# Side-chain chemistry of a minibinder for a Microbacteriaceae transcriptional regulator

Burying a polar surface costs water contacts that a binder must replace, while any adjoining nonpolar surface calls for a close fit. A putative transcriptional regulator from Microbacteriaceae posed both problems, mixing charged, hydroxyl-bearing and hydrophobic side chains across helices, strands and loops. All structures and binding changes described here were computed, and none was measured.

Target sequence: MSVGPNGLAGQFGPLEFAILEALWAGGESSVGECAERLSGGQAYTTVKTVMERMTVKGLLLRRKESRAYRYSAARTRDEMNRDAAERSSRELLAGFGSVAVSSFVDAIDPSSPEFDDLVARLRAVAGRTEE

Starting binder sequence: SNGSISEEEEEELKEEVEEAVEKYGKELVKEGFSLDEAKKEIKESEFALDEEEEKIYNKYFAIFWNELLAQ

The binder had 71 residues and three helices. Each candidate carried mutations made in the template, the best design up to that point. Mutated positions always belong to the binder, and target residues are identified as such.

## Helix 2 and the following loop

The first candidate had valine in place of Glu41 and lysine in place of Ala48. Glu41 had touched target Thr45 and formed a salt bridge with target Lys48, while Ala48 lay against target Lys64, Ala68 and Tyr69, its backbone hydrogen-bonded to target Arg67. Of the two designs, the template was predicted to be by far the better binder. No reliable complex emerged. Lysine may have been repelled by its basic surroundings, although the mutations were not separated.

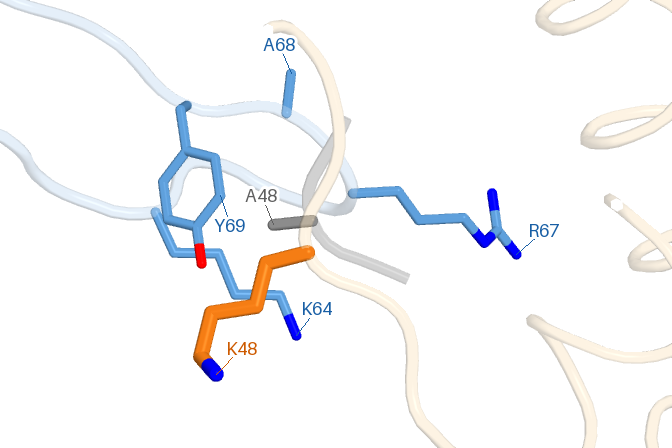
Lysine in place of Ala48 near target Lys64, Arg67, Ala68 and Tyr69, with the old side chain gray, the new one orange and target residues blue. Throughout, dashed lines are the polar contacts of just the one model drawn; the description keeps to bonds found in a majority of the models.

Alanine was then put in place of Ser45, in helix 2, which had touched target Val31 and Lys48 and hydrogen-bonded to target Tyr44. The binder was predicted to engage the target much more readily, and this candidate became the template. Alanine nestled against all of these residues, and binder Glu44 settled against target Lys48. A methyl group probably suited this partly hydrophobic niche better than a hydroxyl that was costly to strip of water.

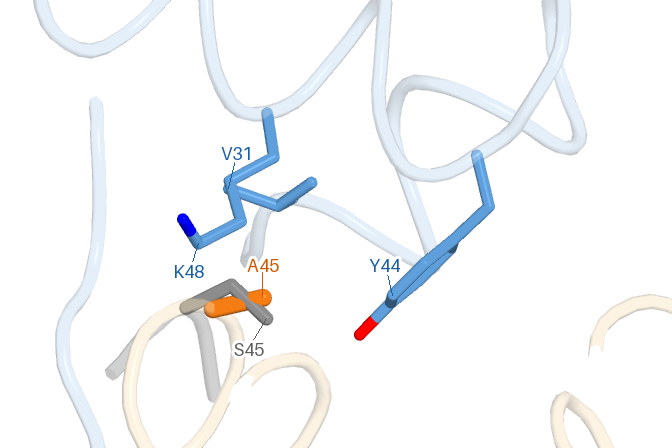
Alanine in place of Ser45, with target Val31, Tyr44 and Lys48.

## Contacts from helices 1 and 2

Lysine in place of Glu12 reversed a helix 1 charge that had paired with target Arg67. Computed binding strength seemed level with that of the template, which was kept. Lysine only grazed the arginine. The salt bridge was apparently dispensable, perhaps because binder Glu16 offered another.

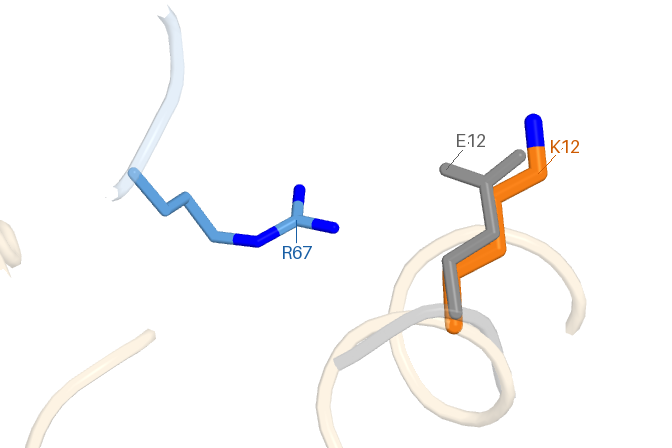
Lysine in place of Glu12, with target Arg67.

Another candidate combined tryptophan in place of Ala45 with leucine in place of Glu46. Ala45 had occupied the niche, and Glu46 had hydrogen-bonded to target Ser30, Tyr44 and the Gly32 backbone. This variant was predicted to bind far less avidly than the template. It could not be placed with confidence. Crowding by the indole, or leucine's inability to satisfy those polar groups, could each have been responsible.

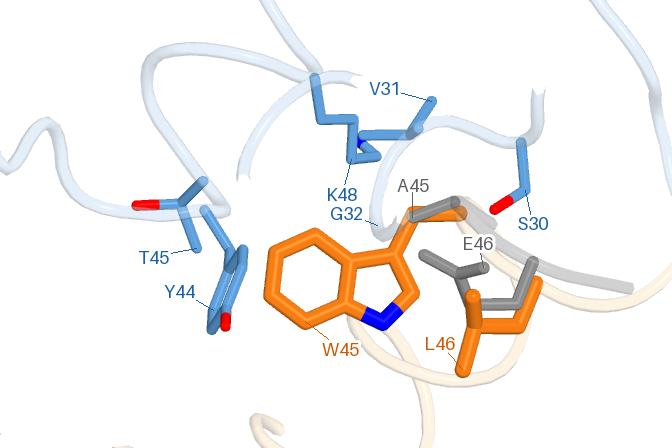
Tryptophan in place of Ala45 and leucine in place of Glu46, with target Ser30, Val31, Gly32, Tyr44 and Lys48.

Tyrosine in place of Leu13, which had rested against target Arg67, was paired with arginine in place of Glu41, a partner of target Lys48. The prediction favored the template by a wide margin. The binding mode was unresolved. Repulsion between arginine and the lysine was plausible, as was a poor fit for the tyrosine ring.

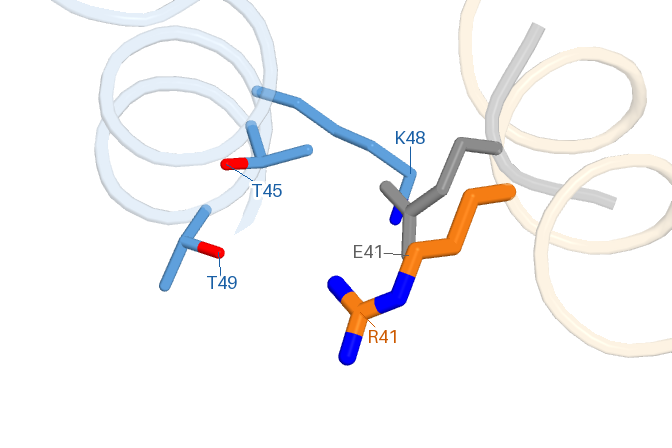
Arginine in place of Glu41, with target Thr45, Lys48 and Thr49.

Next came leucine in place of Glu44 and tyrosine in place of Phe47. Glu44 had formed a salt bridge with target Lys48 despite lying near target Glu52; Phe47, in the loop, had skimmed target Arg67, Ala68 and Tyr69. The modelled binder associated much less readily. Leucine merely brushed target Arg62 and Tyr69, and tyrosine remained peripheral. Binder Ala45 lost target Tyr44 and gained a backbone hydrogen bond to target Tyr71, suggesting that helix 2 had slipped, possibly for want of the salt bridge.

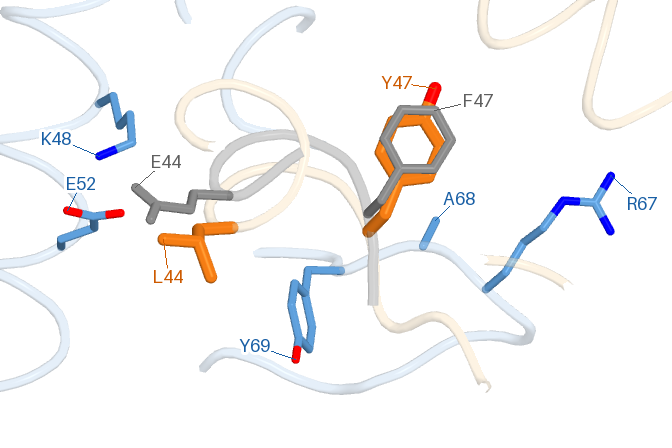
Leucine in place of Glu44 and tyrosine in place of Phe47, with target Lys48, Glu52, Arg67, Ala68 and Tyr69.

Two helix 1 mutations followed: isoleucine in place of Leu13, beside target Arg67, and lysine in place of Glu31, which in this template scarcely reached target Ala43. Predicted affinity rose above the template's, and both were carried forward. Isoleucine preserved the arginine contact, and lysine hydrogen-bonded to target Thr45. Binder Glu27 also gained hydrogen bonds to that threonine, although binder Glu44 eased away from target Lys48. The richer polar network may explain the gain, but neither mutation was tested alone.

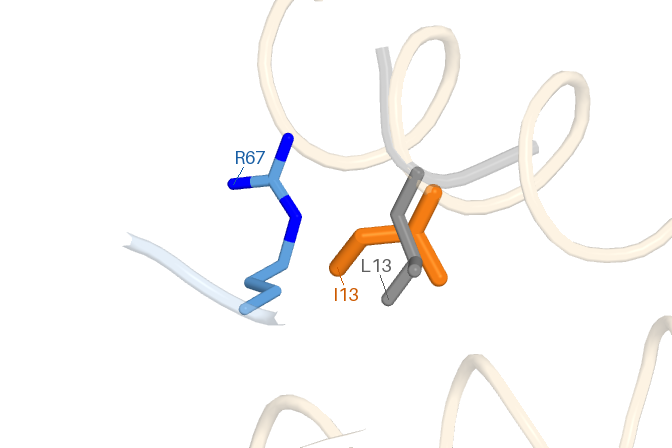
Isoleucine in place of Leu13, with target Arg67.

Alanine in place of Glu44, the partner of target Lys48, was combined with histidine in place of Ala45, in the niche. The variant was expected to bind far less avidly. The salt bridge disappeared, and histidine left target Val31 and Tyr44, touching target Lys48 and hydrogen-bonding to target Glu52 instead. Binder Glu41 also lost target Thr45. The ring was probably too large for the niche, though the missing charge may have contributed.

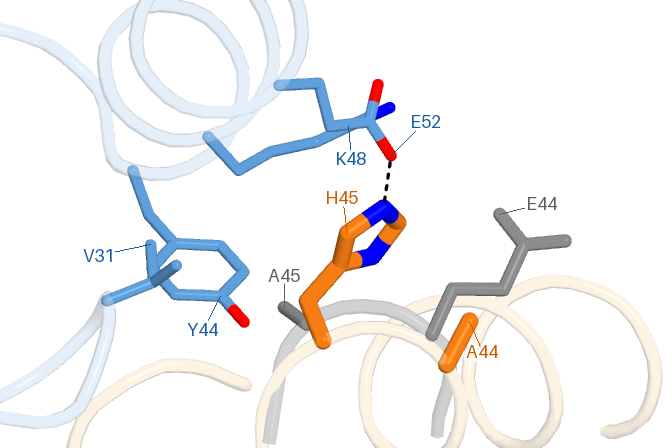
Histidine in place of Ala45 and alanine in place of Glu44, with target Val31, Tyr44, Lys48 and Glu52.

## The helical faces and their margins

One candidate had phenylalanine in place of Tyr24, which covered target Gly32 and Tyr44 from helix 1, and histidine in place of Glu53, which leaned on target Arg67 from helix 3. The template was the better predicted binder of the two. Both contacts persisted, and binder Glu9 gained a salt bridge with the arginine, so the contacts did not explain the decline.

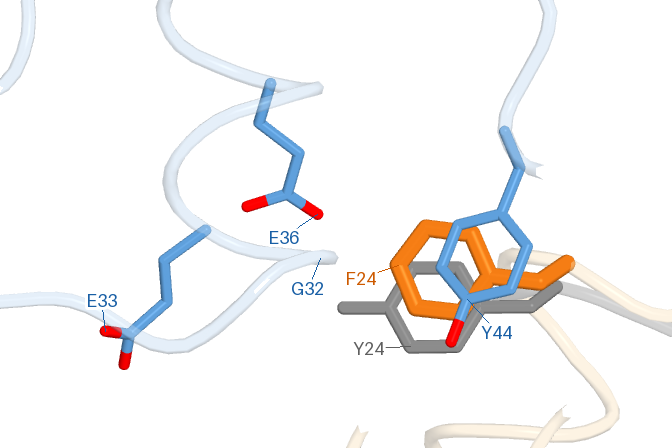
Phenylalanine in place of Tyr24, with target Gly32, Glu33, Glu36 and Tyr44.

Threonine was introduced in place of both Val17, which had no lasting target contact, and Glu41, which had paired with target Lys48. The binder was now predicted to bind more readily and became the template. Thr17 stayed clear of the target, Thr41 touched the lysine without a salt bridge, and binder Glu27 lost its bond to the side chain of target Thr45. The contacts offered no clear reason for the gain, but position 41 evidently did not require an acid.

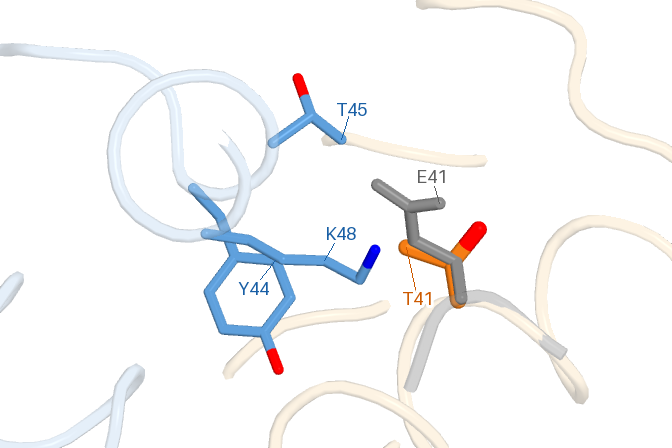
Threonine in place of Glu41, with target Tyr44, Thr45 and Lys48.

Phenylalanine in place of Lys31 altered a residue that had hydrogen-bonded to target Thr45. Computed binding strength fell far below the template's. No dependable arrangement was found. Since both glutamate and lysine had been accommodated, this position probably needed a flexible, polar side chain.

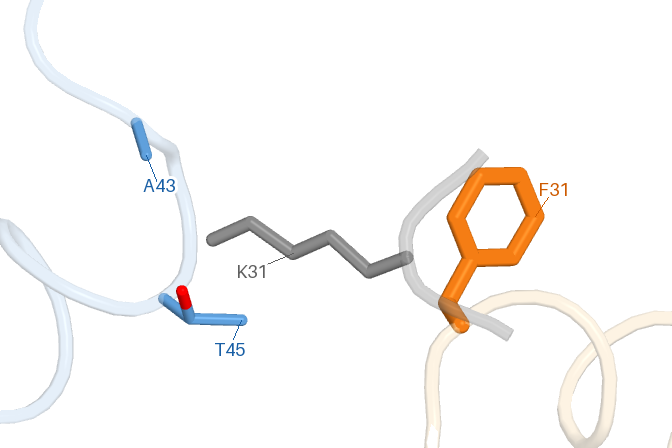
Phenylalanine in place of Lys31, with the variant laid onto the earlier design's pose beside target Ala43 and Thr45.

Arginine in place of Glu18 changed a helix 1 position with no persistent target contact. The variant was predicted to bind about as well as the template, which was retained. Arginine also stayed off the interface, presumably leaving the charge reversal with little to act on.

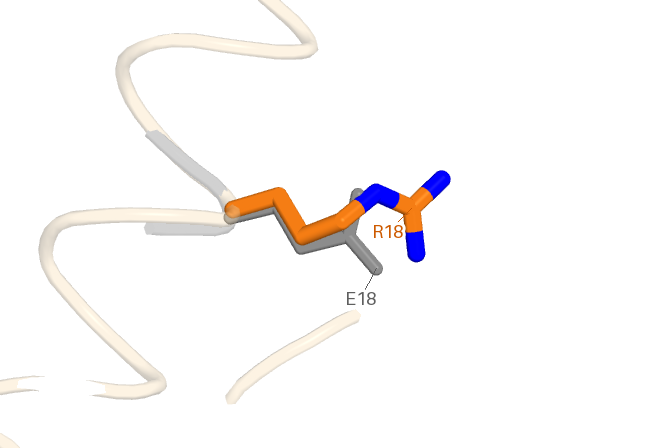
Arginine in place of Glu18, with no target residue near enough to be drawn.

Glutamate was tried in place of Ala45, which had fitted among target Val31, Tyr44 and Lys48. The computed comparison favored the template. Glutamate abandoned the valine and that tyrosine, forming a salt bridge with target Arg62 and hydrogen bonds with target Tyr71 while approaching the like charge of target Glu52. Binder Glu46 lost its bond to target Ser30. The new polar contacts apparently did not repay the loss of a snug nonpolar fit.

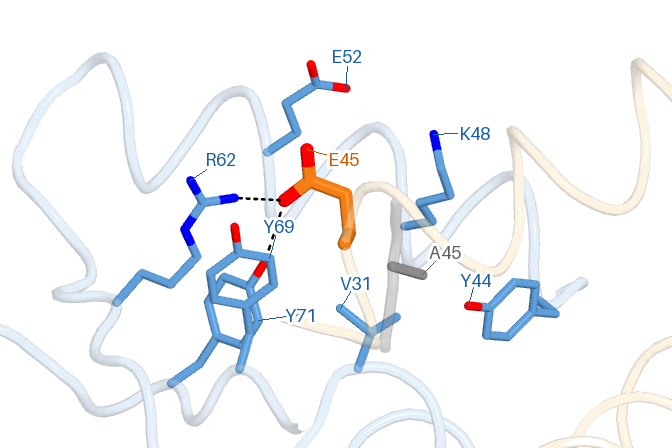
Glutamate in place of Ala45, with target Val31, Tyr44, Lys48, Glu52, Arg62 and Tyr71.

## The binder's core and connecting loop

Glycine in place of Ala38, in helix 2, accompanied threonine in place of Asp50, in the following loop; neither original residue had steadily touched the target. The binder was predicted to associate far less readily. The new residues made no steady contact either, so any explanation probably lay in the binder's own conformation.

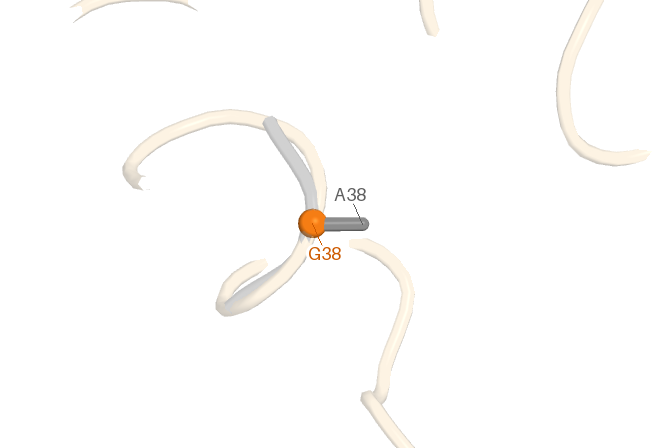
Glycine in place of Ala38, with the old binder laid onto the new pose and no target residue within drawing range.

A further candidate had isoleucine in place of Ala45, in the niche, and alanine in place of Phe47, which had lightly touched target Arg67, Ala68 and Tyr69. Its expected affinity was much lower than the template's. The complex could not be modelled convincingly. Branched isoleucine may have overfilled the niche, or the loop may have needed the ring for support.

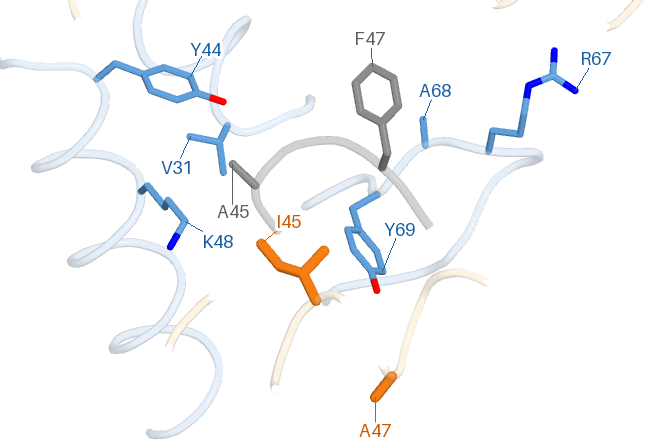
Isoleucine in place of Ala45 and alanine in place of Phe47, with the variant laid onto the earlier design's pose beside target Val31, Tyr44, Lys48 and Arg67.

Glycine in place of Ala38 was also paired with lysine in place of Glu8, in helix 1, both positions lying outside the interface. This variant was expected to bind about as avidly as the template and was not adopted. Neither new residue engaged the target. Tolerance of glycine here pointed to the Asp50 mutation, alone or jointly with glycine, as the earlier liability.

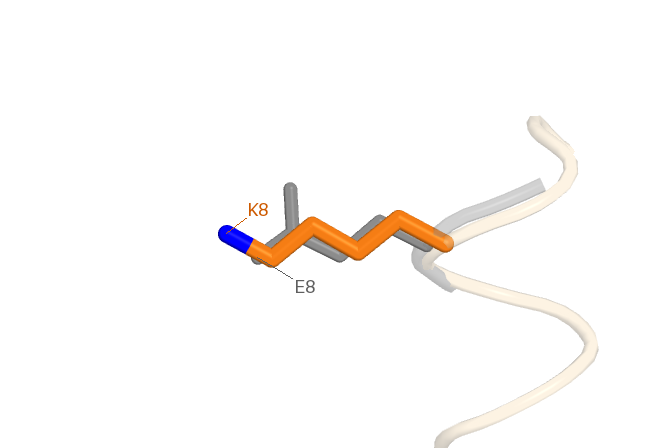
Lysine in place of Glu8, with no target residue close enough to appear.

## Helix 1 and peripheral positions

Phenylalanine in place of Tyr24, over target Gly32 and Tyr44, was combined with aspartate in place of Glu27. That glutamate had touched target Ala43 and Tyr44 and hydrogen-bonded to the backbone of target Tyr44 and Thr45. Of the two designs, the template was predicted to bind far better. Phenylalanine kept the ring contacts, but aspartate made no steady contact, and binder Lys31 lost its bond to target Thr45. The shorter acid probably could not reach the backbone, although the missing tyrosine hydroxyl may also have mattered.

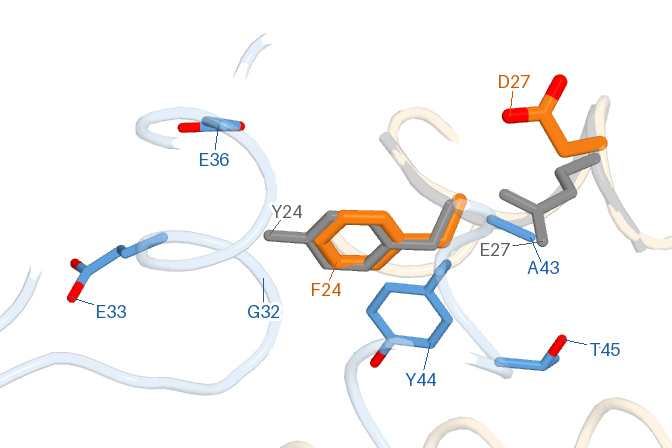
Phenylalanine in place of Tyr24 and aspartate in place of Glu27, with target Gly32, Ala43, Tyr44 and Thr45.

Lysine in place of Glu8 was tested again, with proline in place of Glu51; neither glutamate had held a target contact. The binder was predicted to bind as before, and the template stood. Both new residues remained off the interface. Proline was probably tolerated because it sat at the start of helix 3, where no backbone hydrogen-bond donor is needed.

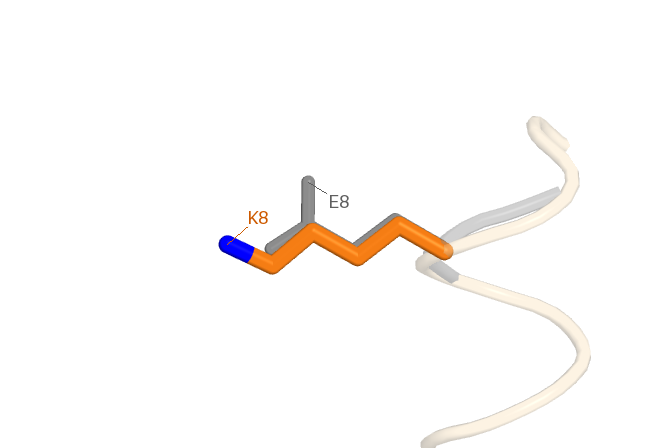
Lysine in place of Glu8, shown without target residues because none lay nearby.

Phenylalanine in place of Lys23, a helix 1 residue salt-bridged to target Glu36, was joined by tyrosine in place of Phe33, a loop residue resting against target Thr45. Modelled binding strength seemed far below the template's. Both rings only grazed those partners, and binder Ala45 lost target Tyr44. Either the lost ion pair or the added hydroxyl could have unsettled the interface.

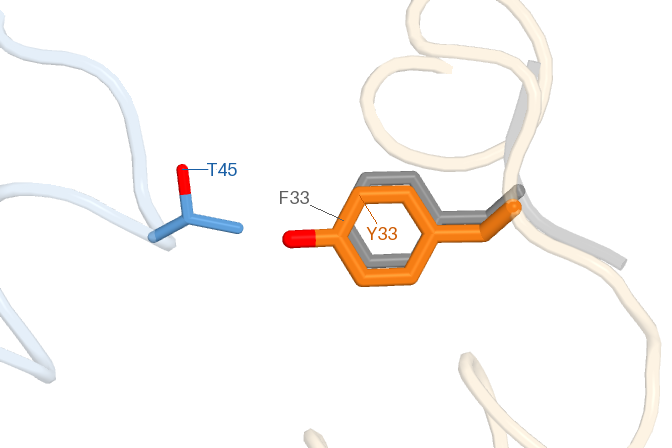
Tyrosine in place of Phe33, with target Thr45.

## The interface as a whole

The best design carried Ile13, Thr17, Lys31, Thr41 and Ala45. It was predicted to bind far better than the starting design, with a confidently modelled interface.

Final binder sequence: SNGSISEEEEEEIKEETEEAVEKYGKELVKKGFSLDEAKKTIKEAEFALDEEEEKIYNKYFAIFWNELLAQ

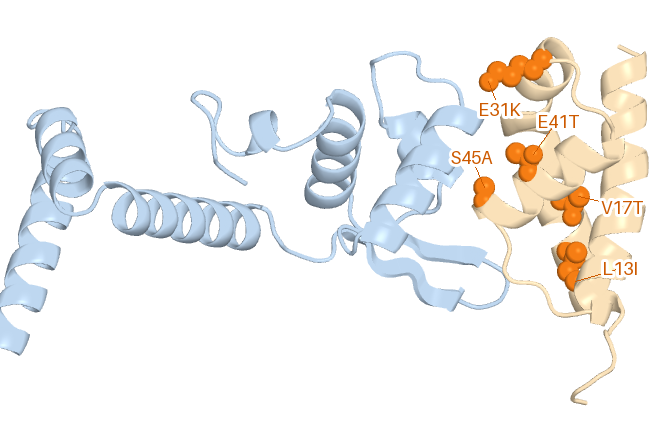
The whole final complex, with the target pale blue, the binder pale orange and side chains differing from the start as orange spheres.

The predictions most clearly favored a small, nonpolar residue at binder position 45, against target Val31, Tyr44 and Lys48. Alanine outperformed serine, glutamate was worse than alanine, and every candidate with a bulkier replacement fared poorly. Position 31 favored a flexible polar residue, such as lysine, over an aromatic ring beside target Thr45.

Evidence from paired mutations favored keeping full-length glutamates at binder positions 27 and 46 for hydrogen bonding around target Tyr44, and at 44 for pairing with target Lys48. It likewise supported Lys23 opposite target Glu36, aromatic Tyr24 and Phe33, compact Thr41 and Ala48, and an aliphatic residue at 13 beside target Arg67. Charge reversals at binder positions 8, 12 and 18 made little predicted difference. The predictions argued against crowding the niche, shortening or removing the acids that reach the target helix bearing Tyr44, and placing new positive charges at binder positions 41 or 48.